# Editing an antibody Fv against a STAS/SEC14 domain-containing protein

The target is a STAS/SEC14 domain-containing protein from Nonlabens: MRPIKYIELGYAEIFIFQDYLINQIKDGVTVSMEHVHVLRDIIEENFGDRDLVYISNRVGSYSVDPLVYPQVTLIDNLLGMAIITDNVLHEKSVQFEQLFYKRELKVFKTFEDSIAWAAGLVRKAKEAARLE

The starting Fv, with heavy (H:) and light (L:) chains each numbered sequentially, is: VH: DVQLQESGPSLVKPSQTLSLTCSVTGDSIKVPYFSWIRKFPGNRLEYMGYVDIQGNTKYNPSLKSRISITRDTSKNQYYLDLNSVTTEDTATYYCANLLDDYWGQGTLVTVSA VL: DIVLTQSPATLSVTPGNSVSLSCRASQSIRKLLHWYQQKSHESPRLLIKAASRLESGIPSRFSGSGSGTDFTLSINSVETEDFGMYFCQQSYTSNYTFGGGTKLEIK

Predicted structure:
């Protein structure tokens, strides 16, 4: 599957698709408010107000400032977060993150499963909007 | 639910350290950070800073190095220390999480000779 | 620091009439502007998150709009329980700041 756009940020790589983006954050990064503002810009430029899912491919070891989670939650058209990892330690740390991230969050071992889940979220949001 | 309660002295002398405690009860594991806010006479609000669940802090630059926000996870308590106070530090002090809308009831601290 | 300027400082209104409160930011903060109500002897209460997101339990007569630097809180058909102080607050930077407040009082 080829992305519509590839964005190199130095601290991360972002792959843009129609209804989701995949973000790969490099080793040793601490994700902060400034990184969220860059993400907001990328989402606005490539999706506008269209609904999307954020897919985190956790290939590196990085940390997240806890202040980030409410900031990501304020991105209205970001329906949820998928996390791709096959590392058992990462799976345990995601349980902790689920307490702070107030929208849909789910862990997967494969891109295929995460993409199928993302498509389901987007479809559910479209159905909810039509019924109003 | 999460409940917050401020405690500490209501009167502090100039040049002393103002020390307050925020006691947290309820389902606080879901709250990633706690902040201190103060309201001056005349209804001006000032964000003082926060401490997160990892112990990291961020402070309002206007308070420079006078401020310290710390935590004791075993007691589920958060602390404010403000050094070298003056009468201009007289305010009602709140512990809070702004975006999750958790606030203590506030405690008035008067700085007076 | 991001300065938030609220106007007017005081707004007198007869219940049943509608009002708008202004908050202007010294730089663009996108939609990261939040509105709080504080009544006498109470703690602040969040009304609106992210410029326009009405919080659960807040009456639908409250609404918010704006983006960038100019923001408005609107109250349609003001009720007596609505008077008190209203503050805007930005979360664009980790050094949060508040506006100076607008006092809403009964005419």
């Amino acid at each position: 599957m080829r992305p519509i756009k590839y964005i190199e940020l130095g601290y991360a790589e972002i792959f843009i698709f129609q209804d989701y983006l995949i973000n790969q954050i490099k080793d040793g990064v601490t994700v902060s408010m400034e990184h969220v503002h860059v993400l907001r810009d990328i989402i606005e430029e490539n999706f506008g107000d269209r609904d999307l899912v954020y897919i985190s491919n956790r290939v590196g070891s990085y940390s997240v400032d806890p202040l980030v989670y409410p900031q990501v939650t304020l991105i209205d058209n970001l329906l949820g977060m998928a996390i791709i990892t096959d590392n058992v330690l990462h799976e345990k740390s995601v349980q902790f993150e689920q307490l702070f991230y107030k929208r849909e969050l789910k862990v997967f071992k494969t891109f295929e499963d995460s993409i199928a889940w993302a498509a389901g979220l987007v479809r559910k949001a479209k159905e909810a909007a039509r019924l109003e | 639910d999460v409940q917050l309660q401020e405690s500490g002295p209501s009167l502090v002398k100039p040049s002393q350290t103002l020390s307050l405690t925020c006691s947290v009860t309820g389902d606080s594991i879901k709250v990633p950070y706690f902040s201190w806010i103060r309201k001056f006479p005349g209804n001006r609000l000032e964000y003082m800073g926060y401490v997160d669940i990892q112990g990291n802090t961020k402070y309002n630059p206007s308070l420079k190095s006078r401020i310290s926000i710390t935590r004791d996870t075993s007691k589920n308590q958060y602390y404010l220390d403000l050094n070298s106070v003056t009468t201009e530090d007289t305010a009602t002090y709140y512990c809070a999480n702004l975006l999750d809308d958790y606030w203590g009831q506030g405690t008035l601290v008067t700085v007076s000779a | 620091d991001i300065v938030l300027t609220q106007s007017p400082a005081t707004l007198s209104v007869t219940p049943g009439n509608s009002v708008s409160l202004s908050c202007r930011a010294s730089q663009s903060i996108r939609k990261l502007l939040h509105w709080y109500q504080q009544k006498s002897h109470e703690s602040p209460r969040l009304l609106i998150k992210a410029a326009s997101r009405l919080e659960s339990g807040i009456p639908s007569r409250f609404s918010g709009s704006g983006s960038g630097t100019d923001f408005t809180l609107s109250i349609n058909s003001v009720e007596t329980e609505d008077f008190g102080m209203y503050f805007c607050q930005q979360s664009y930077t980790s050094n949060y700041t508040f506006g100076g407040g607008t006092k809403l009082e009964i005419k």

All structures and effects here come from computed predictions of the interface, not from measurements.

## H:Tyr33→Arg

In CDR-H1, H:Tyr33 rests against target Leu67. What happens when arginine replaces it?

The mutant is expected to be a far weaker binder, so the starting Fv remains the working design. No reliable binding pose emerges. A likely reason is that a positive charge is costly to bury beside a nonpolar leucine.

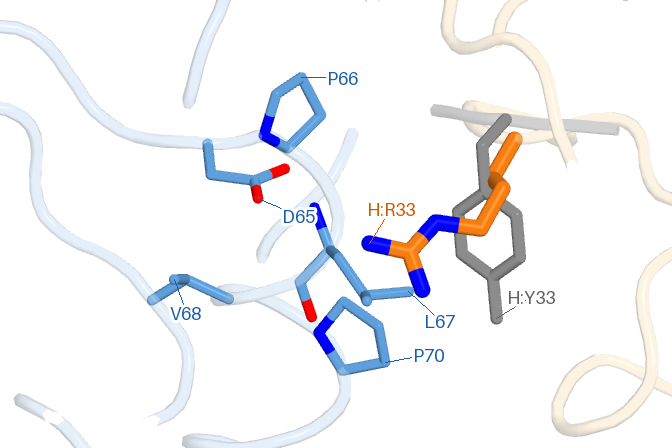
H:Tyr33→Arg is overlaid on the earlier pose, with the old side chain in gray, the new one in orange, and target Asp65, Pro66, Leu67, Val68 and Pro70 in blue. The close-ups each come from a single predicted structure, whose polar contacts are dashed; some don't hold up in repeat predictions, and the text doesn't count them.

## H:Tyr33→Gly

Glycine removes the side chain with which H:Tyr33 touches target Leu67. How does the design respond?

Predicted affinity stays about the same, and the working design keeps tyrosine. Glycine makes no consistent target contact, and L:Leu32 loses its contact with target Leu74. The tyrosine ring apparently contributes little on balance.

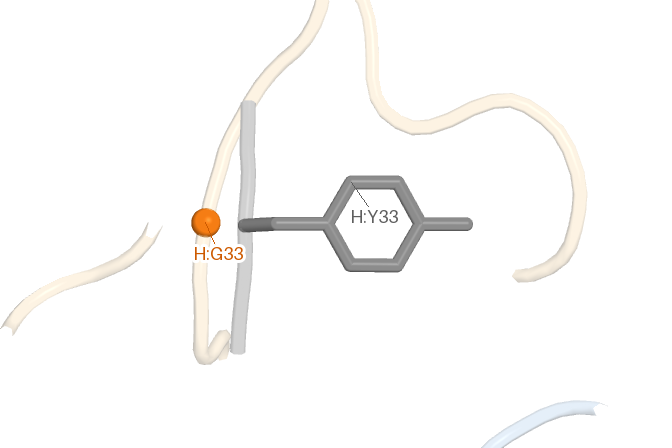
H:Tyr33→Gly is shown with the old binder overlaid on the new pose and no target residue near enough to draw.

## H:Tyr50→Ser

H:Tyr50, in CDR-H2, also lies against target Leu67. What does a small, polar serine do here?

The edit is expected to leave affinity essentially unchanged and is not kept. Serine only grazes target Leu67, and H:Ile53 loses contact with target Phe100, while H:Asp100 gains a salt bridge to target Lys102. The gain may offset the lost packing.

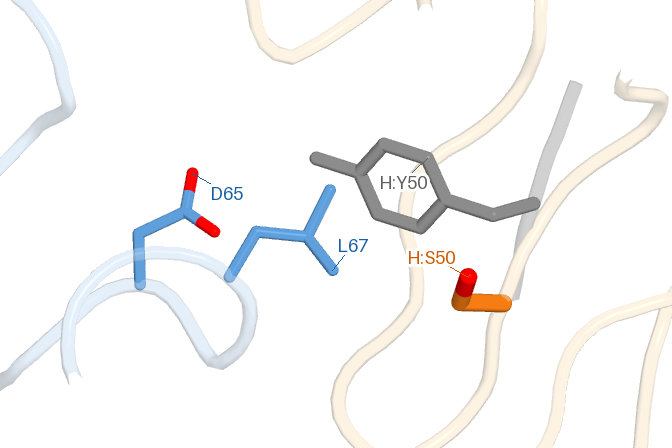
H:Tyr50→Ser appears beside target Asp65 and Leu67.

## L:Tyr92→Phe + L:Ser94→Thr

In CDR-L3, L:Tyr92 leans on target His37 and forms a backbone hydrogen bond to it, while L:Ser94 just brushes target Met33 and Leu67. What follows from removing a hydroxyl from the first and adding a methyl to the second?

This mutant is expected to be a stronger binder and becomes the working design. L:Phe92 retains both interactions with target His37, so neither needs the hydroxyl, and L:Thr94 now sits against target Leu67. Fuller nonpolar contact may explain the gain, but neither edit is tested alone.

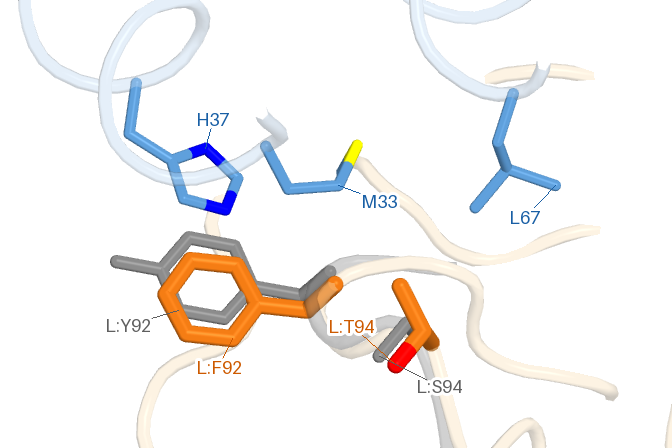
L:Tyr92→Phe + L:Ser94→Thr is shown with target Met33, His37 and Leu67.

## H:Tyr33→Met + L:Ser91→Gly

H:Tyr33 contacts target Leu67, and L:Ser91 in CDR-L3 hydrogen-bonds to target Gln71 through both backbone and side chain. How do methionine and glycine fare in their places?

Together they are expected to reduce affinity sharply, and both are dropped. The complex cannot be modelled with confidence. Glycine removes a hydrogen-bonding hydroxyl and may loosen the loop, while flexible methionine may be costly to hold in place. Either edit could be responsible.

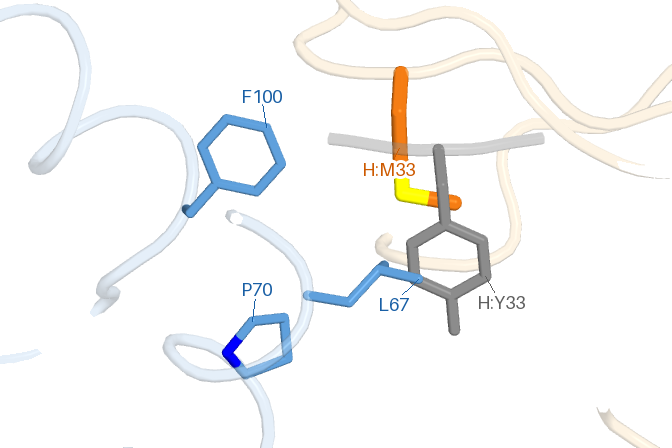
The H:Tyr33→Met edit is shown near target Leu67, Pro70 and Phe100.

## H:Tyr33→Gln

What if glutamine, polar but uncharged, takes the place of H:Tyr33 against target Leu67?

A much weaker binder is expected, and the working design stands. Glutamine scarcely reaches target Leu67, and H:Lys30 loses its backbone hydrogen bond to target Lys102. The amide probably gives up water without finding a partner on this nonpolar surface.

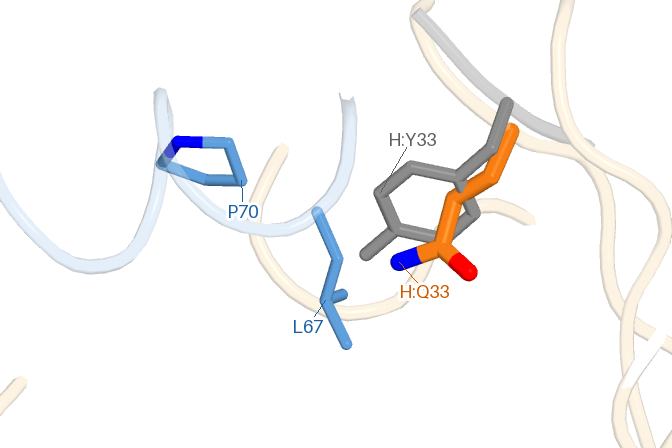
H:Tyr33→Gln is drawn with target Leu67 and Pro70.

## H:Pro32→Phe + H:Gln54→Val

H:Pro32 in CDR-H1 touches target Pro66 and Phe100, while H:Gln54 in CDR-H2 touches target Pro66 and Phe96. What comes of putting phenylalanine and valine against these hydrophobic residues?

The pair is expected to reduce affinity greatly and is not carried forward. There is no dependable pose to inspect. Swapping a compact, rigid proline for a bulky ring may distort the loop or crowd the target, though valine may share the responsibility.

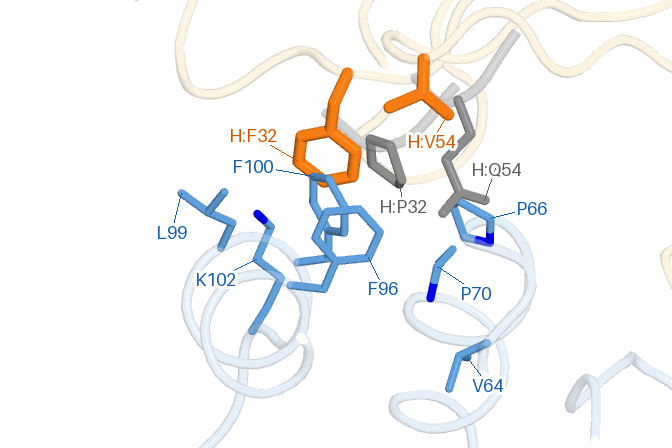
H:Pro32→Phe + H:Gln54→Val is overlaid on the earlier pose, among target residues including Pro66, Phe96, Leu99 and Phe100.

## H:Tyr33→Leu + H:Gln54→Trp

H:Tyr33 meets target Leu67, and H:Gln54 meets target Pro66 and Phe96. How does the design fare with leucine and tryptophan instead?

It is expected to be a far weaker binder, so neither edit stays. Yet H:Leu33 contacts target Pro66, Leu67 and Phe100, and H:Trp54 contacts target Phe96 and Phe100. H:Leu99 also reaches target Pro70, and L:Thr94 reaches target Met33. Although the backbone hydrogen bond from H:Lys30 to target Lys102 disappears, the contacts do not readily explain so large a drop.

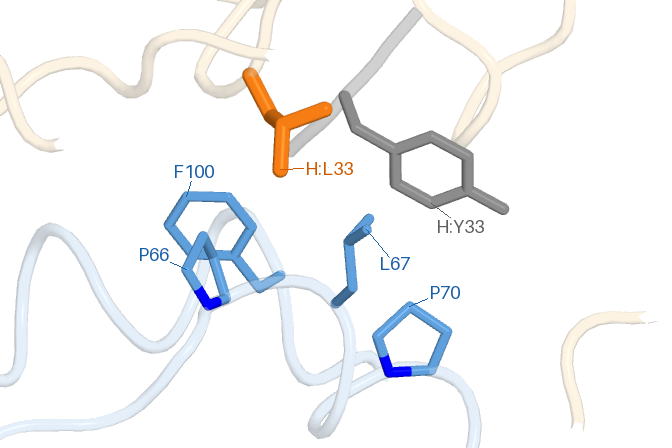
The H:Tyr33→Leu edit appears with target Pro66, Leu67, Pro70 and Phe100.

## H:Ile29→Leu

H:Ile29 in CDR-H1 sits against target Leu99. Does changing it to its isomer, leucine, matter?

Affinity is expected to hold roughly steady, and isoleucine stays. Leucine makes only glancing contact with target Leu99, while H:Asp100 picks up a salt bridge to target Lys102, which may compensate.

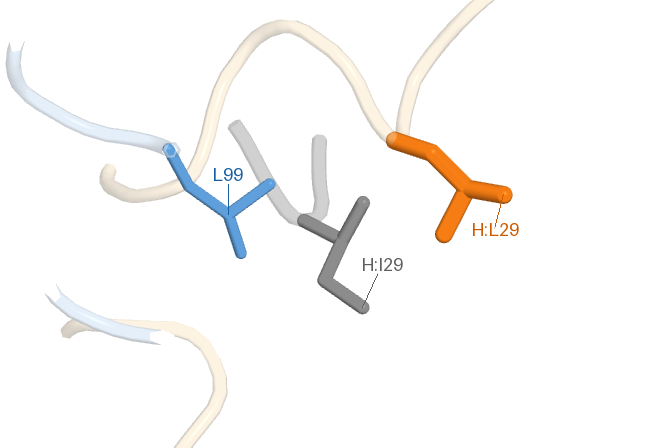
H:Ile29→Leu is shown next to target Leu99.

## H:Gln54→Val

H:Gln54 lies against target Pro66 and Phe96. What does valine do here on its own?

The mutant is expected to be a weaker binder, so the working design keeps glutamine. Valine still touches target Phe96 but no longer Pro66. This suggests that glutamine's length and shape suit the site better than a short, branched hydrophobic group.

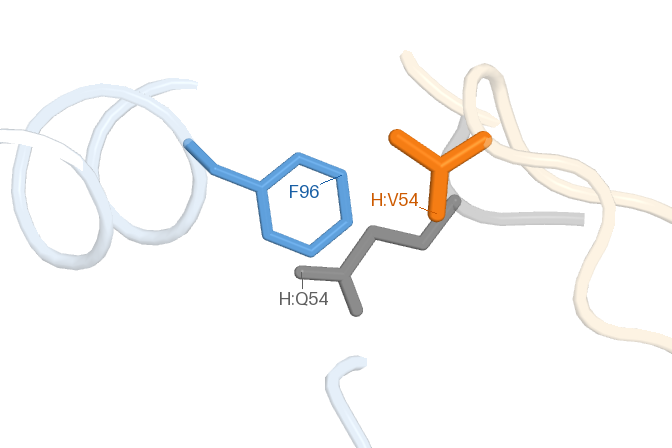
H:Gln54→Val is shown near target Phe96, with the old binder overlaid on the new pose.

## H:Tyr33→Lys

Lysine has a long hydrocarbon stem and a charged tip. How does it perform in place of H:Tyr33, beside target Leu67?

The edit is expected to reduce affinity severely and is discarded. As with arginine, the prediction settles on no trustworthy pose, which again suggests that this nonpolar patch accommodates a positive charge poorly.

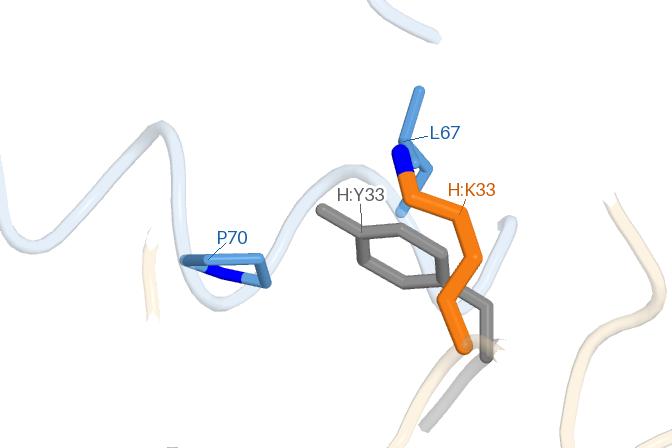
H:Tyr33→Lys is overlaid on the earlier pose beside target Leu67 and Pro70.

## L:Leu32→Asp

L:Leu32 in CDR-L1 makes a hydrophobic contact with target Leu74. What is the effect of a negatively charged aspartate?

It is expected to enhance affinity and joins the working design. L:Asp32 forms a salt bridge with target Arg40 and a hydrogen bond to target Gln71. Elsewhere, H:Leu99 gains contacts with target Pro70 and Lys102, while H:Lys30 loses its backbone bond to target Lys102 and L:Arg53 no longer rests on target Leu74. The charge probably pays off because complementary partners lie within reach.

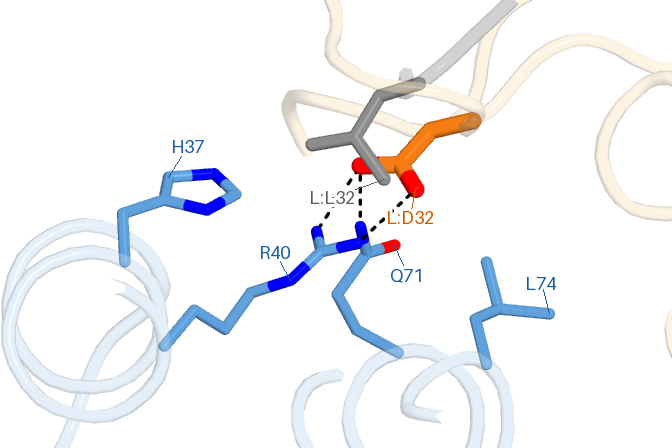
L:Leu32→Asp is drawn with target His37, Arg40, Gln71 and Leu74.

## L:Asp32→Trp

L:Asp32 pairs with target Arg40 and hydrogen-bonds to target Gln71. What happens when a large tryptophan takes over?

This mutant is expected to be a much weaker binder, so aspartate remains. Tryptophan hydrogen-bonds to target His37 and spreads across target His37, Arg40, Gln71 and Leu74. However, the salt bridge is gone, and H:Leu99 loses contact with target Lys102. Broad contact seems a poor substitute for a compact, matched charge here.

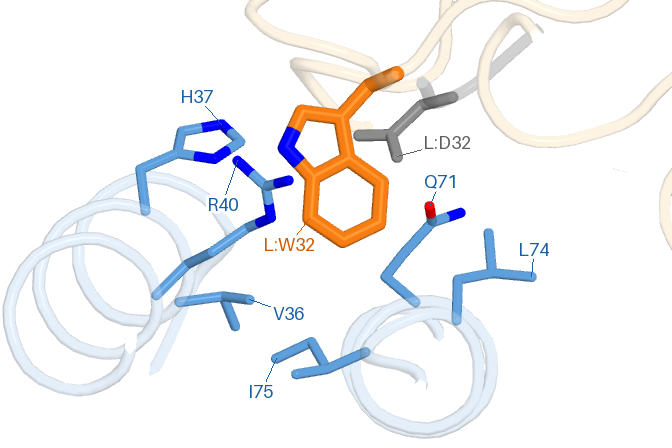
L:Asp32→Trp appears among target residues including His37, Arg40, Gln71 and Leu74.

## L:Arg30→Trp

L:Arg30 in CDR-L1 forms salt bridges with target Asp41 and Glu44, but also lies against the like-charged target Arg40. How does tryptophan compare?

Little change in affinity is expected, and the working design keeps arginine. Tryptophan lies against target Arg40, Leu74 and Ile75, while L:Asp32 loses its hydrogen bond to target Gln71. New packing and relief from repulsion may balance the lost polar interactions.

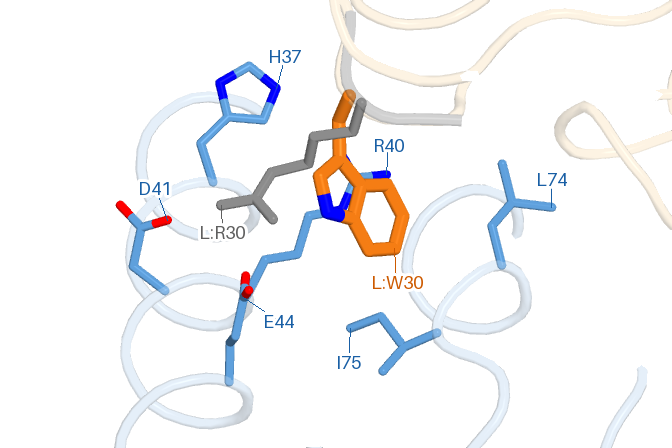
L:Arg30→Trp is shown with target His37, Arg40, Asp41, Glu44, Leu74 and Ile75.

## H:Tyr33→Ile

In the working design, H:Tyr33 now touches target Leu67 and Phe100. What does isoleucine do in its place?

The edit is expected to enhance affinity and is carried forward. H:Ile33 nestles among target Pro66, Leu67, Pro70 and Phe100. H:Ile29 regains target Leu99, H:Lys30 recovers its backbone bond to target Lys102, and H:Tyr50 hydrogen-bonds to target Asp65. In exchange, H:Asp52 and H:Ile53 lose target Phe96, and H:Leu99 loses target Lys102.

Isoleucine's compact, branched shape probably suits this hydrophobic patch. The leucine and methionine mutants each carry a second edit in an earlier design, so they offer no clean comparison.

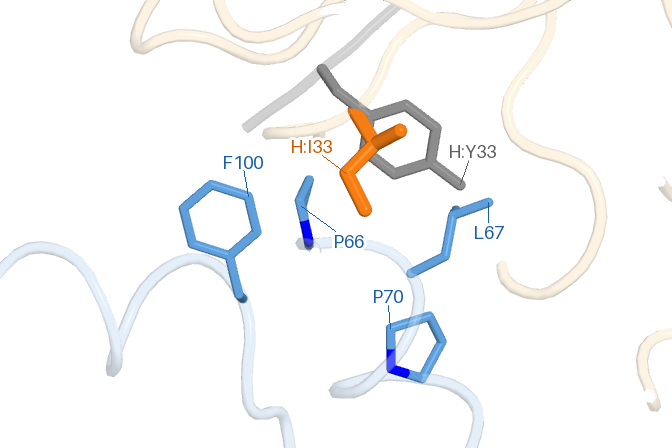
H:Tyr33→Ile is drawn with target Pro66, Leu67, Pro70 and Phe100.

## H:Ile53→Gln

H:Ile53 in CDR-H2 rests on target Leu99 and Phe100. What results from changing it to glutamine?

A weaker binder is expected, so isoleucine stays. Glutamine only skims target Leu99. H:Ile29 loses target Leu99, H:Ile33 loses target Pro66, and H:Lys30 loses its backbone bond to target Lys102.

Meanwhile, H:Asp100 gains a salt bridge to target Lys102, L:Asp32 touches target Leu74, and L:Arg53 hydrogen-bonds to that leucine's backbone. These gains apparently cannot replace the lost hydrophobic packing.

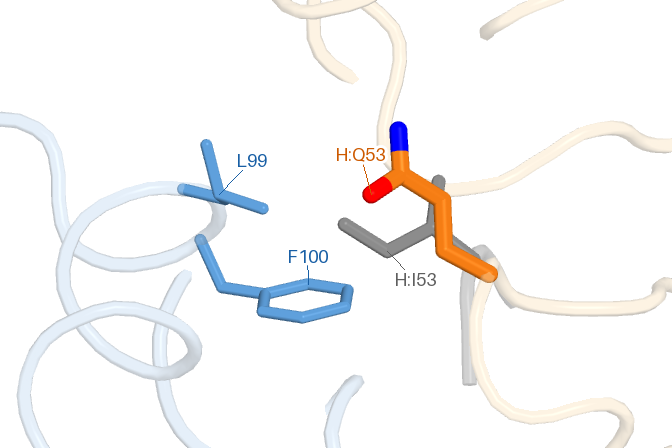
H:Ile53→Gln appears beside target Leu99 and Phe100.

## H:Tyr33→Ile + L:Leu32→Asp + L:Tyr92→Phe + L:Ser94→Thr

The best design overall combines these edits. Its interface is confidently predicted, and it is expected to be a far stronger binder than the starting Fv.

Its sequence is: VH: DVQLQESGPSLVKPSQTLSLTCSVTGDSIKVPIFSWIRKFPGNRLEYMGYVDIQGNTKYNPSLKSRISITRDTSKNQYYLDLNSVTTEDTATYYCANLLDDYWGQGTLVTVSA VL: DIVLTQSPATLSVTPGNSVSLSCRASQSIRKDLHWYQQKSHESPRLLIKAASRLESGIPSRFSGSGSGTDFTLSINSVETEDFGMYFCQQSFTTNYTFGGGTKLEIK

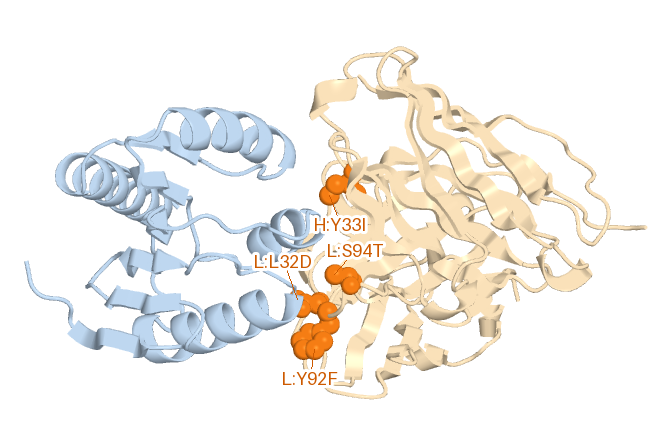
The final complex shows the target in pale blue and the binder in pale orange, with side chains that differ from the start as orange spheres.

## What this target wants from a binder

The predictions favor compact nonpolar side chains against the hydrophobic surface formed by target Pro66, Leu67, Pro70, Leu99 and Phe100. Single edits support isoleucine at both H:33 and H:53, with H:Ile29 and H:Pro32 packing alongside. Beside target Phe96, glutamine is favored over valine at H:54.

On the light chain, they favor matched polar groups, above all a small acidic residue at L:32 that reaches target Arg40 and Gln71. L:Ser91 also hydrogen-bonds to target Gln71. L:Phe92 and L:Thr94 are favored as a pair, covering target His37, Met33 and Leu67. Positions H:29, H:50 and L:30 each tolerate the one substitution tried.

The predictions argue against a positive charge or an amide at H:33, glutamine at H:53 and tryptophan at L:32. Replacing H:Pro32 or L:Ser91, or placing tryptophan at H:54, also looks risky, though that evidence comes only from paired edits. Across the site, fitting shape and chemistry is a better guide to predicted affinity than simply adding contacts.